# Antibody Fv variants against a KTSC domain-containing protein

Target, a KTSC domain-containing protein (residues cited without a prefix): MPRKSTTPKPPAKPRKIVPTKHISEVPQIRLEPVVSSQVQAIGHDPATNTLAIRFPGWDDKPGSLYHYANFNADQFAEFCAAESVGSFFIKQIKANEALFPYTKIDETPQA

Starting Fv (H: for heavy, L: for light, each chain numbered sequentially): VH: EVQLVQSGAEVKKPGSSVKVSCKASGYTRAFSFISWVRQAPGQGLEWMGEIIPTFGDTYYAQKFQGRVTITADESTSTAYMELSSLRSEDTAVYYCAREIYPPDYDITYWGQGTLVTVSS VL: NFMLTQPHSVSESPGKTVTISCTRSSGSIGSNPVQWYQQRPGSAPTTVIYRNDKRPSGVPDRFSGSIDSSSNSASLTISGLKTEDEADYYCQSEDSSLNVWVFGGGTKLTVL

Computed backbone of the complex, before any changes:
Amino acid sequence: MPRKSTTPKPPAKPRKIVPTKHISEVPQIRLEPVVSSQVQAIGHDPATNTLAIRFPGWDDKPGSLYHYANFNADQFAEFCAAESVGSFFIKQIKANEALFPYTKIDETPQA
Amino acid sequence: EVQLVQSGAEVKKPGSSVKVSCKASGYTRAFSFISWVRQAPGQGLEWMGEIIPTFGDTYYAQKFQGRVTITADESTSTAYMELSSLRSEDTAVYYCAREIYPPDYDITYWGQGTLVTVSS
Amino acid sequence: NFMLTQPHSVSESPGKTVTISCTRSSGSIGSNPVQWYQQRPGSAPTTVIYRNDKRPSGVPDRFSGSIDSSSNSASLTISGLKTEDEADYYCQSEDSSLNVWVFGGGTKLTVL
Repeated sequence: MPRKSTTPKPPAKPRKIVPTKHISEVPQIRLEPVVSSQVQAIGHDPATNTLAIRFPGWDDKPGSLYHYANFNADQFAEFCAAESVGSFFIKQIKANEALFPYTKIDETPQA
Repeated sequence: EVQLVQSGAEVKKPGSSVKVSCKASGYTRAFSFISWVRQAPGQGLEWMGEIIPTFGDTYYAQKFQGRVTITADESTSTAYMELSSLRSEDTAVYYCAREIYPPDYDITYWGQGTLVTVSS
Repeated sequence: NFMLTQPHSVSESPGKTVTISCTRSSGSIGSNPVQWYQQRPGSAPTTVIYRNDKRPSGVPDRFSGSIDSSSNSASLTISGLKTEDEADYYCQSEDSSLNVWVFGGGTKLTVL
């Protein structure tokens, strides 16, 4: 049944936000497109062991960018070689979130 | 906002099957994990299985392996749970539950529940 | 897979603090994120804590979650108890090696 209320939804308290850093404050990581409907592009900075993942966006807008810590070059090579990048992410990275602390990257332009 | 709307209550005879639907509004291109959970009268929550709709991957609790089939139709944003060979102990409220990734949306949202009564 | 054990019931007076435990039987509590659900009679569950200690929007800050490696348990703590907090509370985690959810048995909270 459709919702009948015409009253604006009360403002919810903000969801707990994944830590956010502006793109200017983090390693600049080159992203390479991948063949996946769930992951748009990935990249790695071996100097900081940082994995970068771009998730798909809506319409023509860029998707969200995340950095994952503690992700070394051998792990990145394995990720790149995975038969399914989306499945690898779910089973190896998301399932082990405690091992890979992550930050959402704010890409808004600064004045 | 994420909303999950389930199909209406059903009364079934032993030995028959039931198929419950769960329509999700909102995000369709992110990772979604749709779980089915049931609750018999006066009992706790019991996980039945899940589907990752984009991949079609399904995972079932051992107890329901062979009797439950979970499917999804991405074009309608609807997941389905079909439970076969119904018994009186399958009388329960059946819930769908959804998680959406990326991480700042990794909250479980619950459907309103669907009462399935199995009686002779 | 592992089990999650909760007390069957807890009770406390309005304004006080209660903690509901959720003990994991094998493997580390820290291996998989823990969620907490509130369920009032006749209603669907709602998430009050996800990923161990995060609150969804709309959940009062008097709800908090934690994990403790030494007791291999998760805890839901509710301070400033109100009568509307009377509900069943379930912890839940995932066994990622099997891709299955595991629920605790549930705890009935009574606010006297």

All structures and binding effects were predicted by computation, and none was measured.

## Heavy-chain loops CDR-H3 and CDR-H1

After H:P102K/L:P56L, the binder was predicted to hold the target more loosely than its parent, the starting sequence. The swaps replaced a rigid proline in CDR-H3 with a flexible, positively charged lysine, and another in CDR-L2 with a hydrophobic leucine. Neither the parent nor the variant could be placed reliably on the target, so the decline could not be traced to a contact or assigned to either swap. Both were set aside.

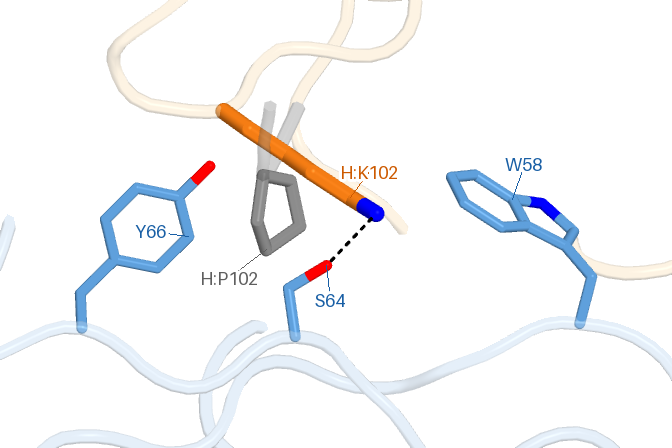
H:P102K near target W58, S64 and Y66, with the parent superimposed on the variant's pose, the old side chain in gray, the new one in orange and target residues in blue. Each close-up shows one of several predicted models, with close polar atoms joined by dashes; some don't hold up in repeat predictions, and the text doesn't count them.

Judged against the same parent sequence, H:P102K alone conferred diminished predicted binding. The lysine was thus unfavorable in this background even without the light-chain swap. Removing a proline generally loosens a loop, but the binding geometry remained too uncertain to support a structural explanation, and the starting sequence was retained.

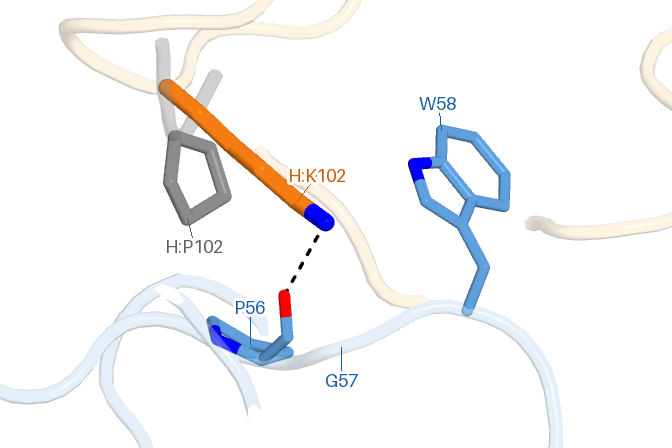
H:P102K near target P56, G57 and W58, with the parent superimposed on the variant's pose.

The H:R29S variant's affinity was estimated to be lower than that of the parent sequence. A long, cationic side chain in CDR-H1 gave way to a short, neutral one. The arginine's reach or charge may have been useful, although neither model was dependable enough to identify a partner for it. H:R29 was kept.

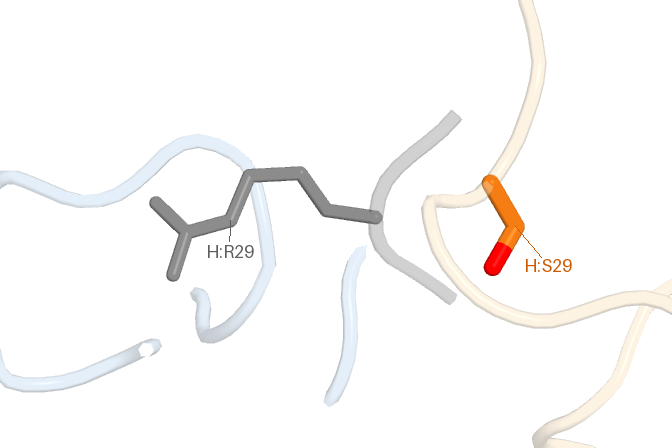
H:R29S, with the parent superimposed on the variant's pose and no target residue near enough to draw.

H:Y27P/H:E99H pushed predicted binding sharply upward, and this variant became the parent sequence. The Fv now adopted a well-defined position on the target, yet neither H:P27 in CDR-H1 nor H:H99 in CDR-H3 touched it consistently. Direct contacts therefore did not explain the gain. Proline may have restricted CDR-H1 to a useful shape, and removing a negative charge at the base of CDR-H3 may have altered how that loop was presented. Because the swaps were made together, neither could be credited individually.

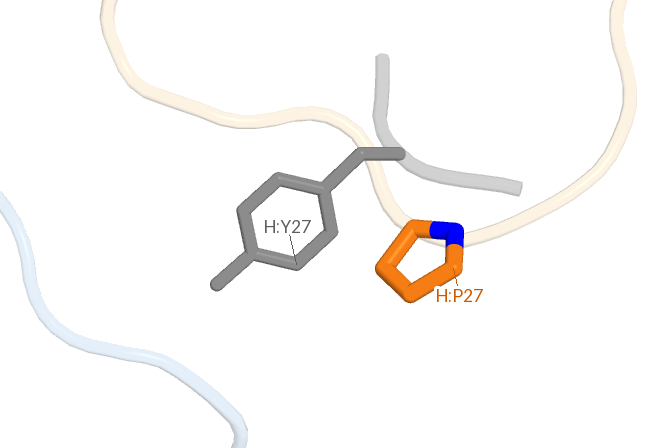
H:Y27P, with the parent overlaid on the variant's pose and no target residue within drawing distance.

## Light-chain loops CDR-L3 and CDR-L2

The binder with L:S96I was expected to bind about as avidly as the parent sequence. In CDR-L3, L:S96 had rested against A95 and formed a hydrogen bond to its backbone. Isoleucine, which lacks the hydroxyl for that bond, only grazed A95 and E97 in a shifted pose. The serine's interaction was apparently dispensable, or its loss was offset by the shift. The swap was not carried forward.

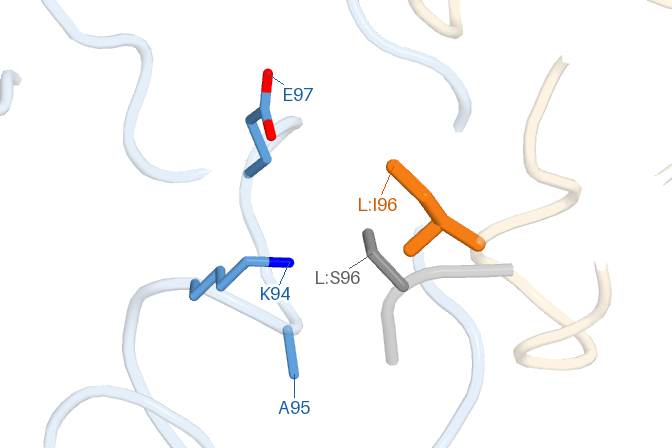
L:S96I with target K94, A95 and E97.

For the L:P56L variant, the modelled interface bound better, and the swap entered the parent sequence. Neither proline nor leucine at this CDR-L2 position made a persistent contact with the target, so the contacts offered no explanation. The pose did shift, suggesting an indirect effect on how the Fv sat. The same swap had been part of the unfavorable first variant, where it was paired with H:P102K in a different background.

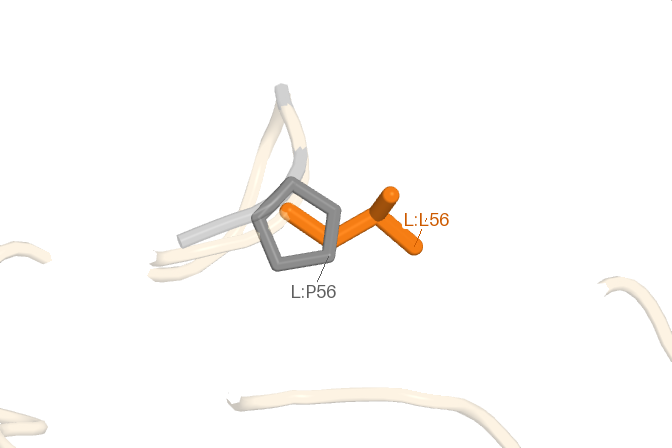
L:P56L, with the parent superimposed on the variant's pose and no target residue close enough to show.

## Aromatic residues of CDR-H1 and CDR-H3

After H:F31Y, the binder was predicted to hold the target far more loosely than the parent sequence did. H:F31 had nestled among loop residues Q38 and V39, strand residue F55, and helix residues G86, F89 and I90. With tyrosine, no reliable binding geometry emerged. Tyrosine differs only by a hydroxyl, so this largely nonpolar pocket probably lacked either the room or a hydrogen-bond partner for that group. Phenylalanine was retained.

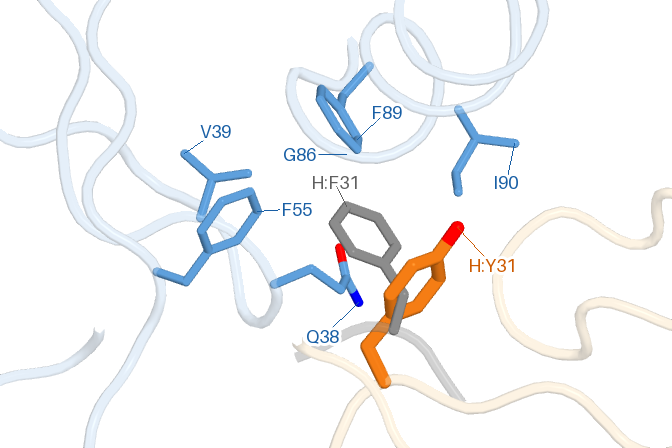
H:F31Y among target Q38, V39, F55, G86, F89 and I90, with the variant superimposed on the parent's pose.

Relative to the parent sequence, H:Y101G conferred greatly diminished predicted binding. The CDR-H3 tyrosine had lain against F55, F89 and K94 and formed a hydrogen bond to Y68, linking the target's strands and helix. The glycine variant could not be positioned with confidence. Loss of the aromatic surface, perhaps compounded by glycine's greater backbone freedom, was a likely cause, and the swap was discarded.

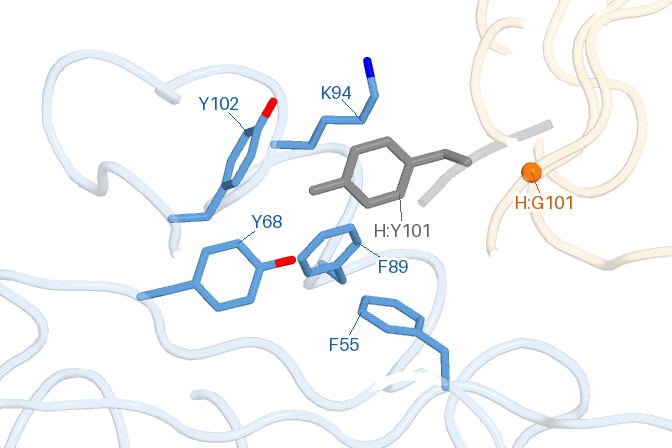
H:Y101G with target F55, Y68, F89, K94 and Y102, the variant overlaid on the parent's pose.

## The middle of CDR-H3 and the CDR-H1 surface

The affinity of the H:P102K variant, now built on H:Y27P/H:E99H/L:P56L, was estimated to be higher than that of the parent sequence. Proline had contacted strand residues F55 and Y66. Lysine instead formed a hydrogen bond to the backbone of P56 and lay against W58. Its chemistry plausibly suited this target loop, since its methylene chain can cover an indole ring while its amine can donate to a backbone carbonyl.

The pose shifted as well. H:R29 exchanged its contact with W58 for a hydrogen bond to the backbone of D59, H:A30 reached W58, and H:P103 met F55. Meanwhile, H:F31 lost touch with V39 and H:Y101 with F55. The gain may have owed something to this wider rearrangement. Since the same swap had been unfavorable in the starting sequence, its benefit evidently depended on the intervening changes. H:K102 joined the parent sequence.

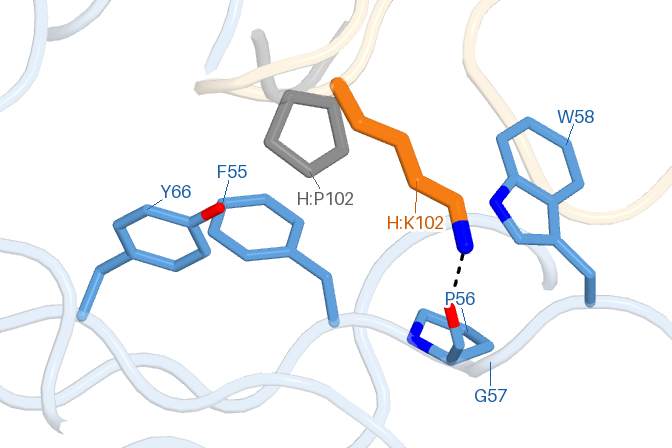
H:P102K with target F55, P56, G57, W58 and Y66.

H:F31Q/H:K102M drove predicted binding steeply downward. In the parent, H:F31 had contacted Q38, F55, G86, F89 and I90, while H:K102 had engaged P56 and W58. The variant had no well-determined pose. Glutamine substituted a polar amide for a ring in mostly hydrophobic surroundings, and methionine preserved a long side chain but lacked lysine's amine. Either or both could have caused the decline, and neither was kept.

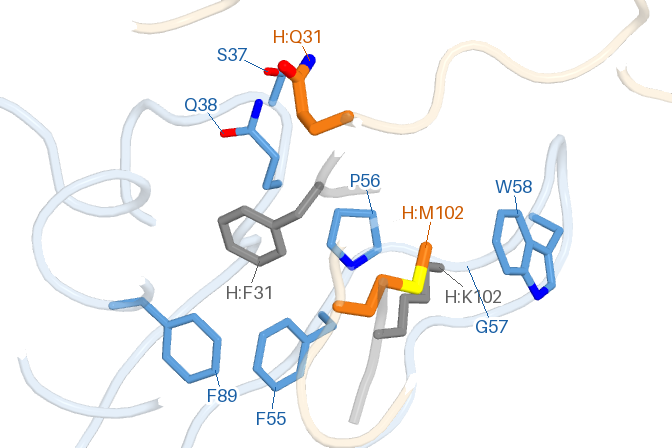
H:F31Q/H:K102M with target S37, Q38, F55, P56, G57, W58 and F89, the variant superimposed on the parent's pose.

The binder with H:F31I was expected to bind much less avidly than the parent sequence. Isoleucine still contacted Q38, F55, F89 and I90 but no longer reached G86, and H:R29 lost its hydrogen bond to the D59 backbone. New packing of H:F33 against K94, H:I52 against I90 and H:D104 against K104 did not compensate. Hydrophobicity alone seemed insufficient, perhaps because a shorter, branched side chain could not fill the pocket as a flat ring did. The parent was unchanged.

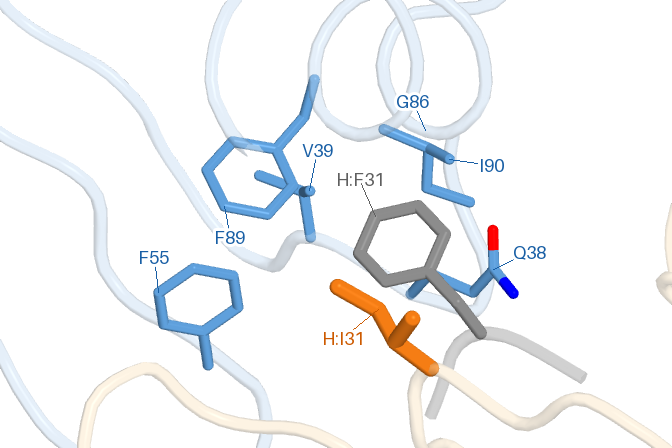
H:F31I among target Q38, V39, F55, G86, F89 and I90.

For the H:F31Y variant, this time with H:K102 present, the modelled interface bound far worse. The phenylalanine's contacts with Q38, F55, G86, F89 and I90 again gave way to an uncertain binding geometry. The repeated result suggested that intolerance of the hydroxyl was a property of the pocket that had survived the shift in pose. H:F31 stayed in place.

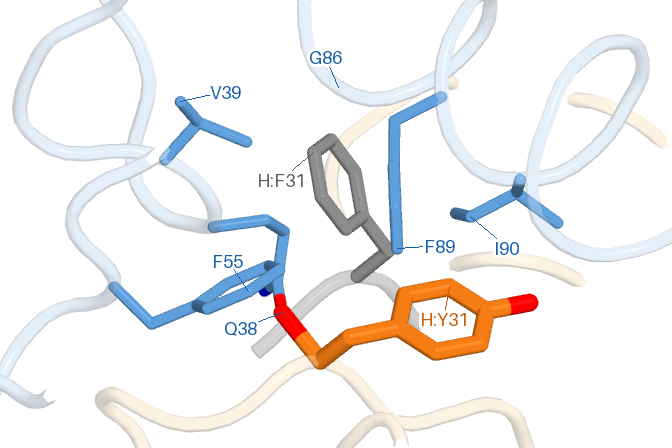
H:F31Y with target Q38, V39, F55, G86, F89 and I90.

After H:R29Y, the binder's computed hold on the target was much looser than that of the parent sequence. Arginine had formed a hydrogen bond to the D59 backbone, whereas the tyrosine variant could not be placed reliably. Together with the earlier serine result, this suggested that the position favored a long, flexible, cationic donor over either a small or an aromatic hydroxyl-bearing residue. The swap was dropped.

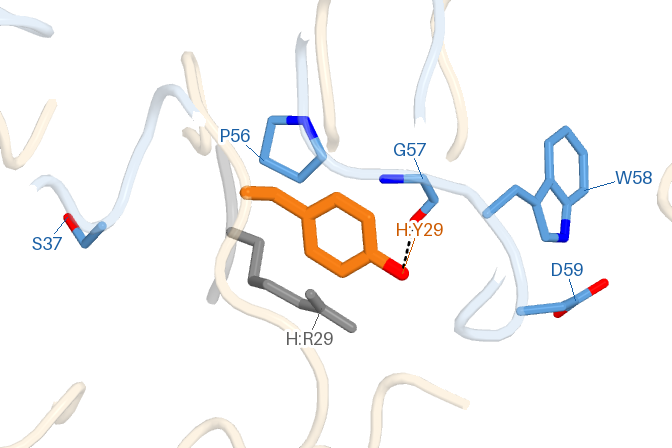
H:R29Y with target S37, P56, G57, W58 and D59.

Compared with the parent sequence, H:K102L conferred greatly reduced predicted binding. Leucine maintained contact with W58 and also touched F55, but the hydrogen bond to the P56 backbone disappeared. The pose shifted, and the bond between H:R29 and D59 was lost too. Nonpolar packing apparently could not replace polar anchoring to this loop, consistent with lysine's advantage over proline in this background. Lysine was retained.

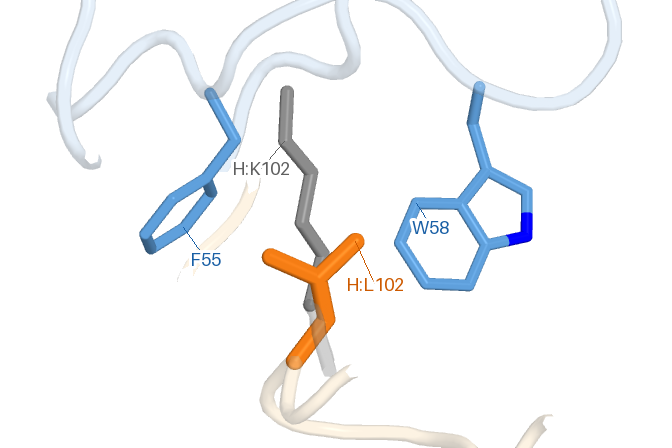
H:K102L with target F55 and W58, the parent superimposed on the variant's pose.

## The interface as a whole

The best design carried H:Y27P/H:E99H/H:P102K/L:P56L. It was predicted to bind far better than the starting Fv, through a confidently modelled interface.

Final sequence: VH: EVQLVQSGAEVKKPGSSVKVSCKASGPTRAFSFISWVRQAPGQGLEWMGEIIPTFGDTYYAQKFQGRVTITADESTSTAYMELSSLRSEDTAVYYCARHIYKPDYDITYWGQGTLVTVSS VL: NFMLTQPHSVSESPGKTVTISCTRSSGSIGSNPVQWYQQRPGSAPTTVIYRNDKRLSGVPDRFSGSIDSSSNSASLTISGLKTEDEADYYCQSEDSSLNVWVFGGGTKLTVL

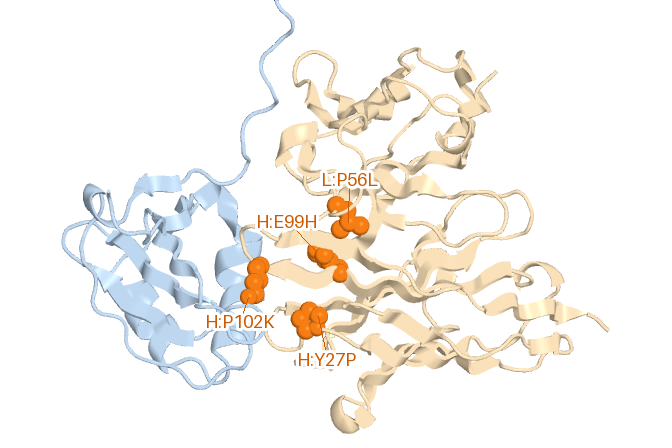
The final complex, with the target in pale blue, the binder in pale orange and side chains that differ from the start as orange spheres.

The predictions favored an interface carried by the heavy chain. At the target's helix and adjoining pocket, they favored aromatic side chains, above all phenylalanine at H:31 and tyrosine at H:101, both contacting F89. Along the same helix, H:F33 touched I90, H:F55 covered G86 and S87, and H:D57 formed a salt bridge with K91, although these positions were never varied.

At the target loop from P56 to D59, the predictions favored long, cationic hydrogen-bond donors, with H:K102 and H:R29 engaging the backbone. H:P27, H:A30, H:I100, H:K102 and H:Y105 gathered around W58. On the strands, H:P103 lay against F55, Y66 and Y102, with a hydrogen bond from its backbone to Y102, while H:D104 formed a hydrogen bond to Y66 and a salt bridge with K104. The value of these strand contacts was inferred from the model alone.

The predictions also favored keeping H:P27/H:H99 as a pair, along with L:L56, although none made a stable contact when introduced. Lysine at H:102 helped only when tried after these were in place. They disfavored adding a hydroxyl or substituting a branched aliphatic side chain at H:31, removing the side chain at H:101, replacing H:R29 with serine or tyrosine, and trading the amine at H:102 for purely hydrophobic contact.